Shaping a nanobody against a Cohnella DUF2508 protein

The target is a DUF2508 family protein from Cohnella, possibly one domain of it. The site is mostly helical and mixes hydrophobic side chains with charged ones.

Target sequence: MNHERIAELRALEADCYGVCFYMLQEEKSALQAAQAALADLYRDGEFWRLQVQERERQLFRVAVSRALKQCGQ

The binder is a 119-residue nanobody with the starting sequence: EVQLVESGGGLVQPGGSLRLSCAASGFTFSPAVESWVRQAPGKGLEWVSYIIIDFGLINYADSVKGRFTISRDNSKNTLYLQMNSLRAEDTASYYCARLEYGGGLRIVWGQGTLVTVSS

Structure prediction before any mutation:
């Protein structure tokens, strides 16, 4: 387990949740989508090679994708 | 700072059509989600449609599918909502909203434009 990566993702948790809540407008499903998105980002080898601005873009992409899955597309 | 200005609302008969515009001014960040949100008199907010700017993905509320179309003119930085086959229950204030992510998460709202569908 990579503690530095986990700490970075914790700092992004509020942003990830904010995106998911904007799309889903429901706390429980937004939390589920955000947690799934954070897990995806942790495992994404490409994410950890990106510069800050590109990480933000990838976070947004993954969070939106998980939110869309939560609402059935 | 981004500002959103809606236009195109008005009075229309059932079965009629309107096109709403939302012009964004100021510096905009990518990635972003742009949305149309409506509030009927005495009711809560209903998210009508989204467009995910960087990916071109679009979603609609079930209540408007097949009747409303969201689109964007990137050269004018303007979001549109084409509303066809309007019904009395579409009467509402329509707001555009923009979720931006870059150096933090921000939500920007327009002032709204009133659509009245009435005989």

Numbering is sequential along each chain, rather than by an antibody scheme. All structures and outcomes here are computed, and none has been tested by experiment. Each variant carries substitutions in the binder and is compared with the incumbent, the best design so far.

The first variant combines Y101K and L105N in CDR3. Y101 hydrogen-bonds to target D15 and lies against target D15, E56, L59 and F60, while L105 covers target G18. From what the model says, the pair likely diminishes binding greatly. No reliable complex emerges, perhaps because both replacements give up hydrophobic surface.

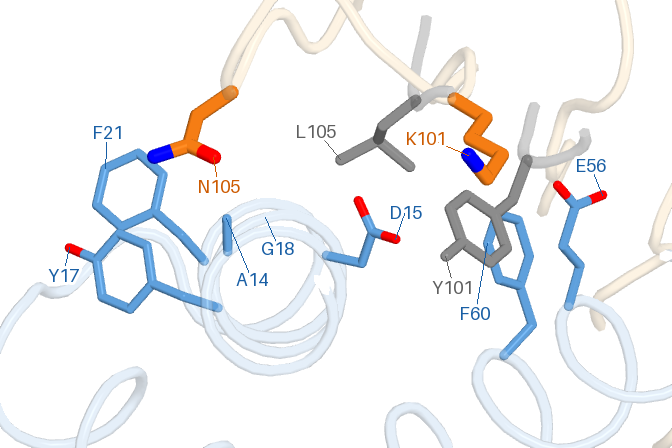
Y101K and L105N near target D15, G18, E56 and F60, with old side chains gray, new ones orange and target residues blue. Each close-up shows one of several predicted models, with close polar atoms joined by dashes; the text follows the consensus of the predictions, so the two can differ.

The next pairs V33I in CDR1 with I53P in CDR2. V33 rests on target Y22 and F60, and I53 has no lasting contact. In terms of binding, this variant is presumably superior, and it becomes the incumbent. I33 also reaches target M23, suggesting that its extra carbon fills a hydrophobic gap. Binder I52 gains target F60, and the backbones of binder A97 and G104 hydrogen-bond to target Y22 and E56, respectively. P53 stays off the target but may stiffen its loop, so the credit cannot be divided.

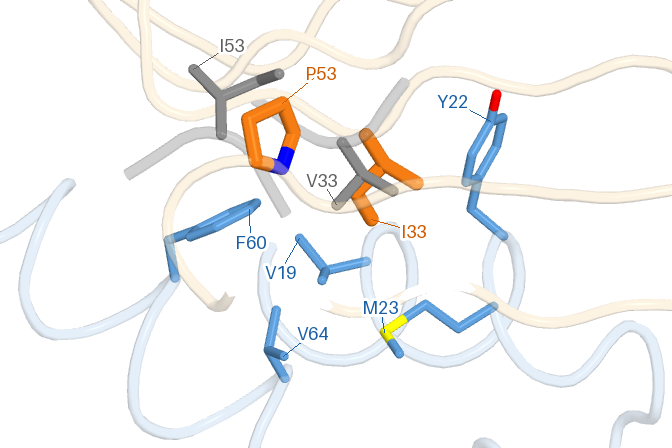
V33I and I53P near target Y22, M23 and F60.

Y101E and L105V replace the ring lying between target D15 and F60 and the leucine over target G18. For this binder, they are predicted to hinder binding severely. The model finds no dependable placement. A glutamate beside the acidic target D15 and E56 would plausibly be repelled.

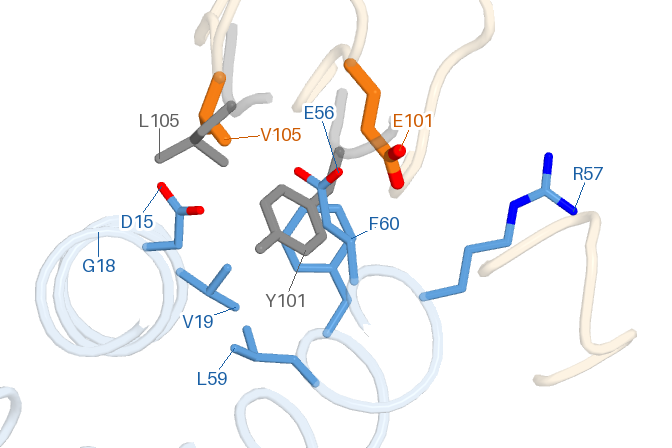
Y101E and L105V near target D15, G18, E56 and F60.

S35V in CDR1 comes with L99I in CDR3. S35 hydrogen-bonds to target Y22, and L99 sits against target V19 and Y22. According to the model, binding likely falls sharply. The complex is too uncertain to read, but valine cannot make serine's hydrogen bond, and isoleucine branches closer to the backbone than leucine. Either could disturb the fit around target Y22.

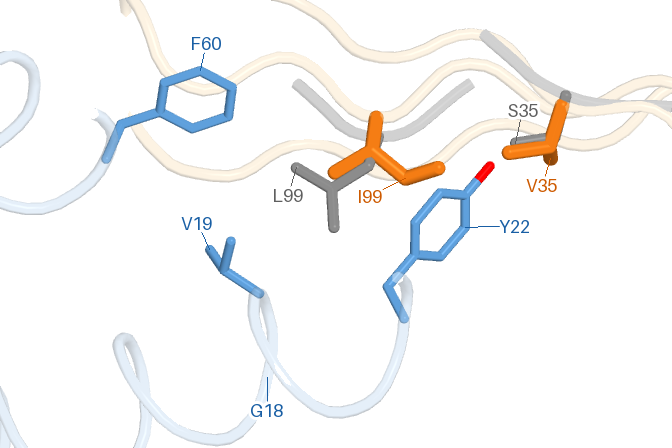
L99I and S35V, overlaid on the earlier design's pose, near target V19, Y22 and F60.

I52V and Y101R change the CDR2 residue touching target M23, F60 and V64 and the tyrosine bonded to target D15. The result is presumably an inferior binder to the incumbent. R101 forms salt bridges with target D15 and E56 but leaves target L59 and F60, while V52 only grazes the surface. The backbone bonds from binder G103 and G104 to target E56 also disappear. Complementary charge apparently does not repay these losses.

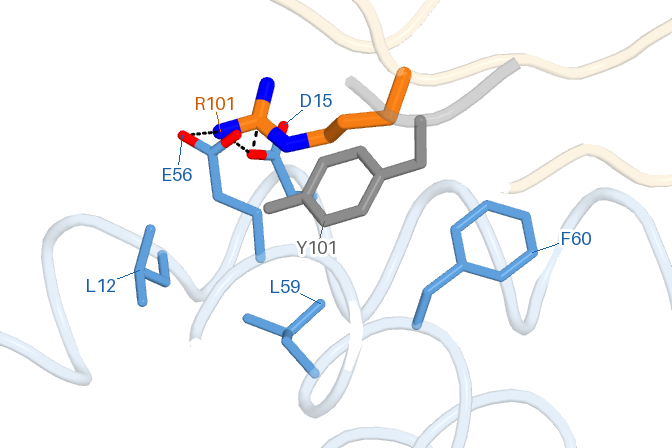
Y101R near target D15, E56, L59 and F60.

Another variant joins I52V to L99I, altering the isoleucine on target M23, F60 and V64 and the leucine on target V19 and Y22. The pair is expected to hinder binding greatly. V52 retains just a faint contact with target F60, and I99 keeps target Y22 but loses V19. Even conservative substitutions seem able to loosen this hydrophobic patch.

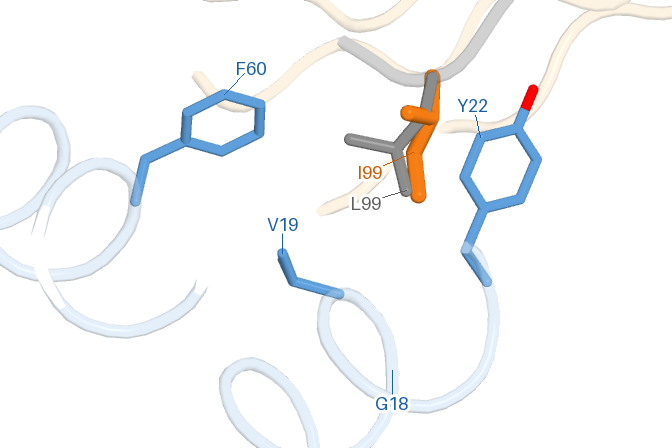
L99I near target V19, Y22 and F60.

A32S and L99N exchange a CDR1 alanine that brushes target F60 and, again, the leucine on target V19 and Y22. By the model's account, they likely weaken binding drastically. No trustworthy arrangement is found. Asparagine is close to leucine in size but polar, and probably suits these hydrophobic neighbors poorly.

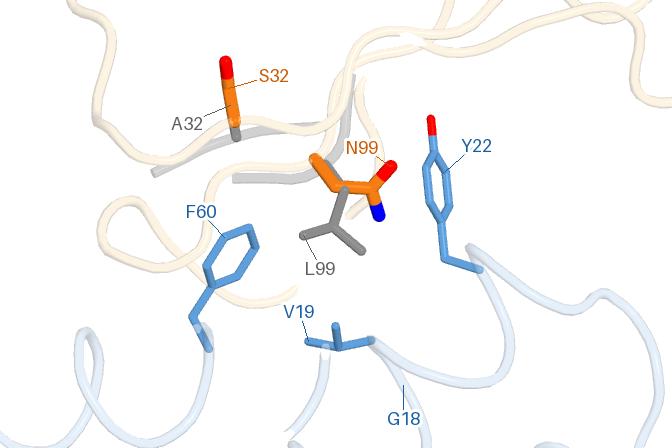
L99N and A32S, overlaid on the earlier design's pose, near target V19, Y22 and F60.

N59K in CDR2 accompanies Y101H. N59 skims target Q73, and Y101 spans target D15, E56, L59 and F60. In predicted binding, the variant falls below the incumbent. H101 preserves the hydrogen bond to target D15 but no longer reaches L59 or F60, and K59 makes only glancing contacts. Binder I52 also loses target F60. The smaller ring appears to do just the polar half of tyrosine's job.

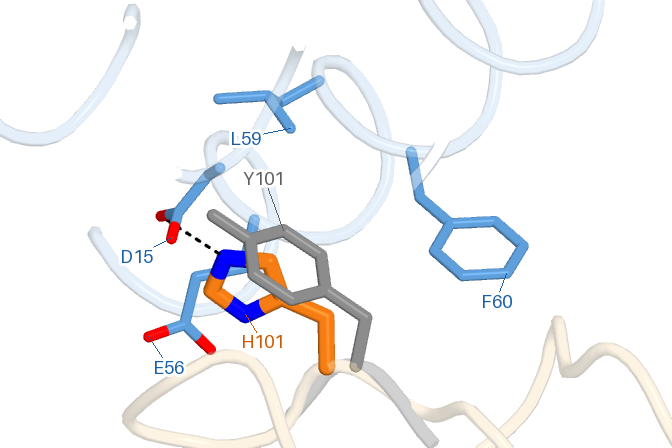
Y101H near target D15, E56, L59 and F60.

A32I and D54E alter two lightly engaged residues, A32 beside target F60 and CDR2's D54 beside target R57. For this binder, the pair is predicted to help binding, and it is carried forward. E54 lies along target R57 and R61 and forms salt bridges with both, while I32 remains marginal. The backbone of binder F29 gains a hydrogen bond to target R57, although G104 loses its bond to target E56. Glutamate's longer reach is the likeliest explanation, but it is not tested alone.

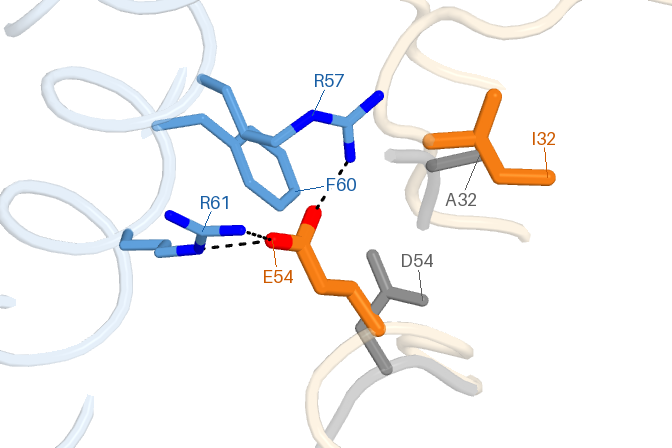
D54E and A32I near target R57, F60 and R61.

F55W enlarges a CDR2 ring resting on target R61 and V64, and R98Y replaces a CDR3 arginine that just meets target Y22. The model suggests a steep loss of binding. It cannot place the nanobody with any assurance. Tryptophan may crowd the target helix, or losing the arginine may unsettle the base of CDR3.

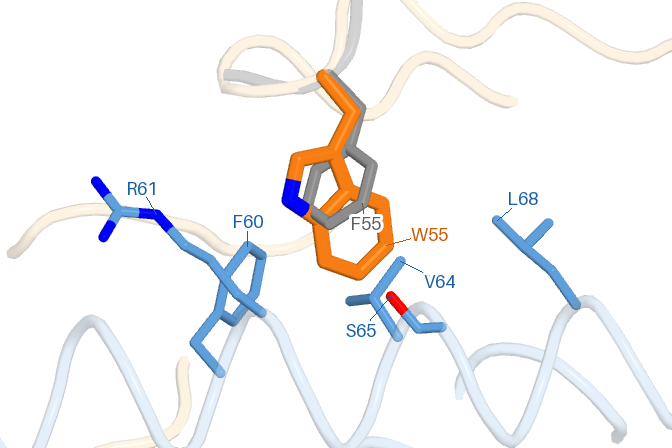
F55W, overlaid on the earlier design's pose, near target R61, V64 and L68.

S30Y and L105F introduce rings where CDR1's S30 grazes target R57 and L105 now covers target G18 and V19. As a binder, this variant is presumably inferior to the incumbent. F105 keeps the same partners, but Y30 finds no stable contact and neighboring binder P31 loses target R57. The added bulk seems to gain nothing and may shift CDR1.

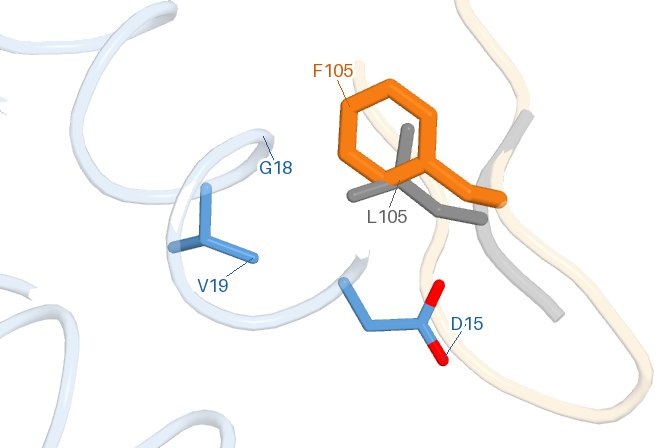
L105F near target D15, G18 and V19.

S30A and G102S change residues at the fringe, lightly touching target R57 and E56, respectively. They are predicted to be roughly binding-neutral, so the incumbent stays. Both new residues remain peripheral. Binder G104 regains its backbone bond to target E56, while binder Y101 loses target F60 and L105 loses target V19, changes that may offset one another.

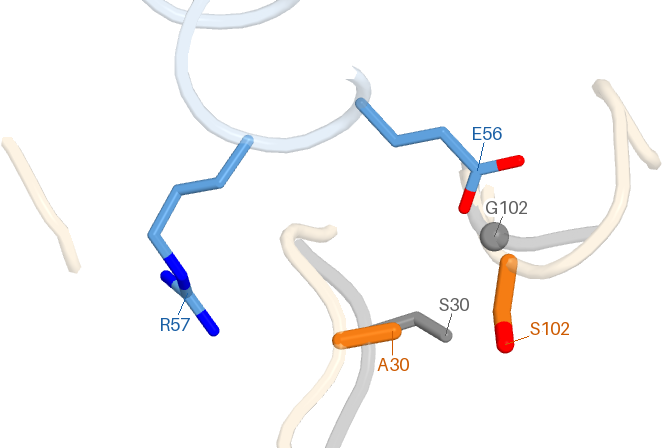
S30A and G102S near target E56 and R57.

F55V and L57A shrink two CDR2 side chains, F55 on target R61 and V64 and L57 on target L68. From what the model says, they likely enhance binding, and the variant becomes the incumbent. V55 and A57 only brush their former partners, but binder E54 now also rests on target F60. Less bulk may let the loop settle more comfortably, though the contacts alone do not fully explain the gain.

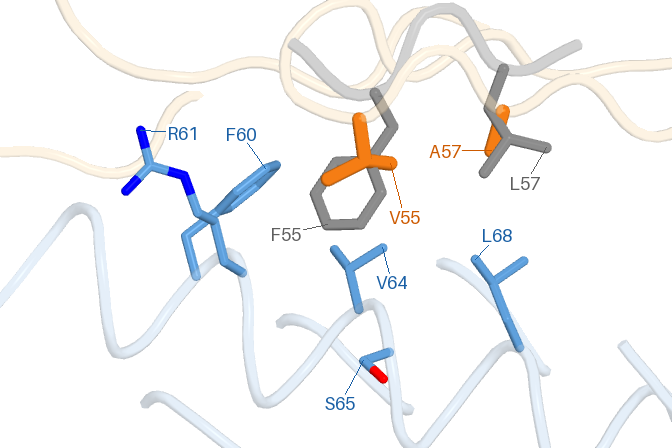
F55V and L57A near target R61, V64 and L68.

F29H comes with N59H. The backbone of CDR1's F29 hydrogen-bonds to target R57, and N59 skims target Q73. This variant presumably binds far less well than the incumbent. Neither histidine holds a contact, and binder P31, I33 and I52 all lose target F60, although I32 gains it. Phenylalanine at 29 commonly supports CDR1 from within, so replacing it may reshape the loop.

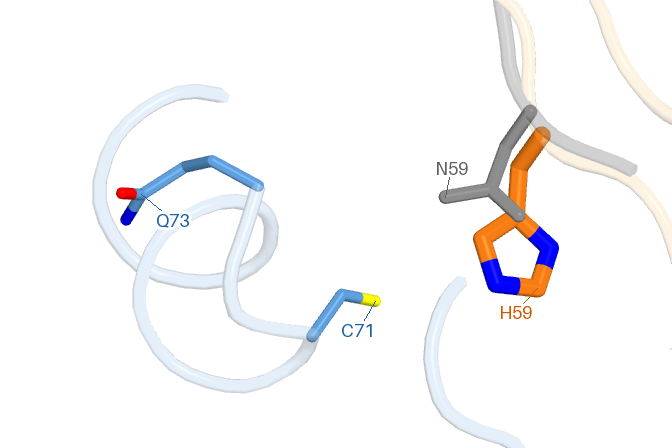
N59H near target C71 and Q73.

G102S and L105V alter the glycine near target E56 and the leucine over target G18 and V19. Their computed effect on binding is about neutral, and neither is kept. S102 remains marginal, while V105 trades target V19 for D15 and keeps G18. This tolerance suggests that Y101E was the main problem in the earlier variant containing L105V.

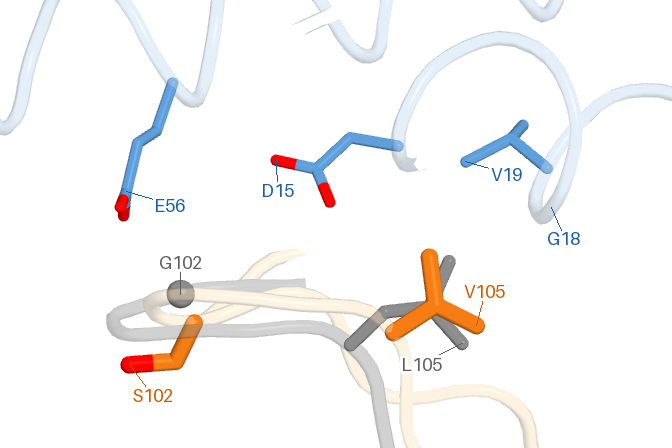
L105V and G102S near target D15, G18, V19 and E56.

I33F and Y50W enlarge I33, which touches target Y22, M23 and F60, and CDR2's Y50, which lies on target M23. The model indicates that binding likely drops a long way. No convincing complex forms, possibly because two larger side chains compete for the space around target M23.

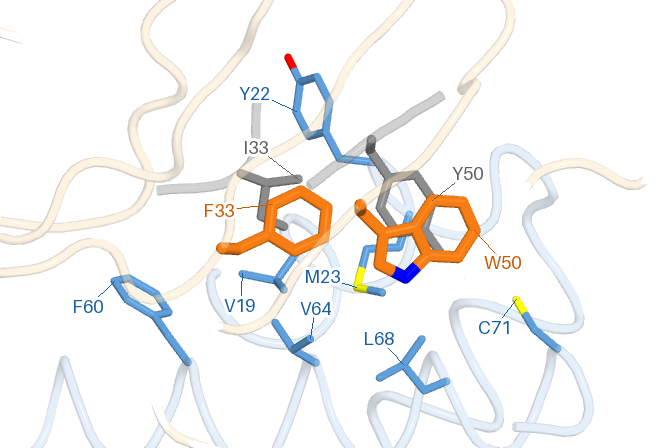
I33F and Y50W near target Y22, M23 and F60.

Y50H and G104T replace the tyrosine on target M23 and a CDR3 glycine at the edge of target E56. In predicted binding, the variant is greatly inferior to the incumbent. Its placement is unresolved. Histidine offers methionine less hydrophobic surface, and threonine restricts a backbone that may need glycine's freedom.

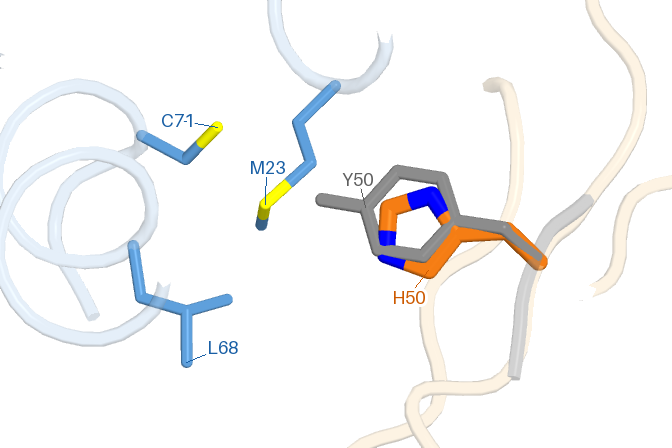
Y50H, overlaid on the earlier design's pose, near target M23, L68 and C71.

G56N changes a CDR2 glycine with no regular target contact, alongside L105V at the leucine over target G18 and V19. For this binder, the pair is expected to make little difference to binding, and the incumbent stands. N56 stays clear of the target, and V105 again meets target D15 and G18, apparently an even exchange.

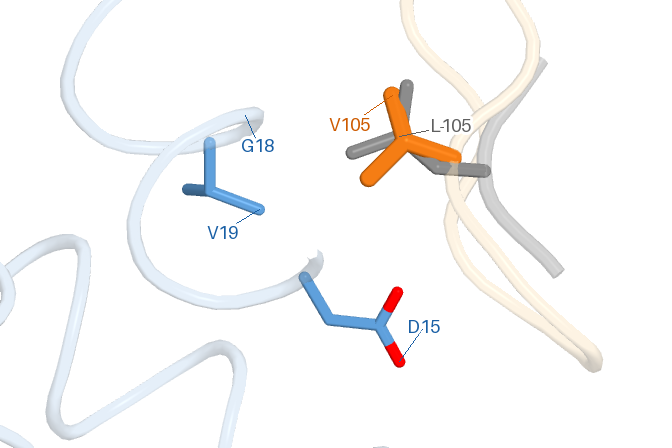
L105V near target D15, G18 and V19.

The best design overall carries A32I, V33I, I53P, D54E, F55V and L57A. It has a confidently modelled interface and is predicted to bind far better than the starting nanobody.

Final sequence: EVQLVESGGGLVQPGGSLRLSCAASGFTFSPIIESWVRQAPGKGLEWVSYIIPEVGAINYADSVKGRFTISRDNSKNTLYLQMNSLRAEDTASYYCARLEYGGGLRIVWGQGTLVTVSS

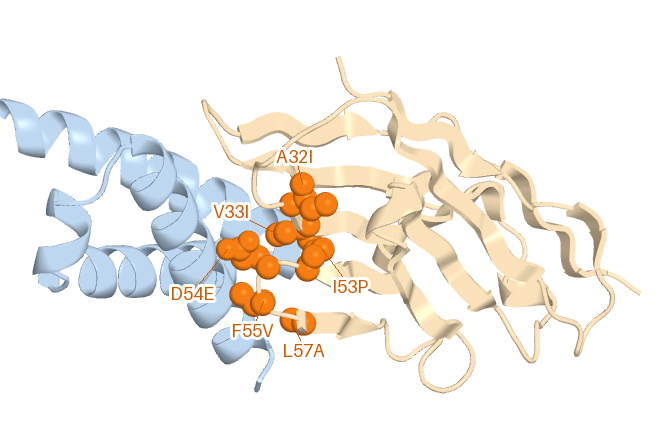
The final complex, with the target pale blue, the binder pale orange and side chains that differ from the start as orange spheres.

The predictions favor a binder that closely covers the hydrophobic patch of target V19, Y22, M23, F60 and V64. On the nanobody, that means isoleucine at 33 and 52, leucine at 99 and tyrosine at 50, with serine at 35 to hydrogen-bond to target Y22. At the acidic edge, they favor tyrosine at 101, which bonds to target D15 while reaching target L59 and F60. At the basic edge, they favor glutamate at 54, long enough to pair with target R57 and R61. Small side chains suit binder positions 55 and 57, and 105 accepts leucine or valine.

Because the substitutions come in pairs, the cautions for individual binder positions are inferences. The predictions argue against charged residues or histidine at 101, isoleucine or asparagine at 99, shortening I52, replacing F29, and adding bulky rings around target M23 or at binder position 55.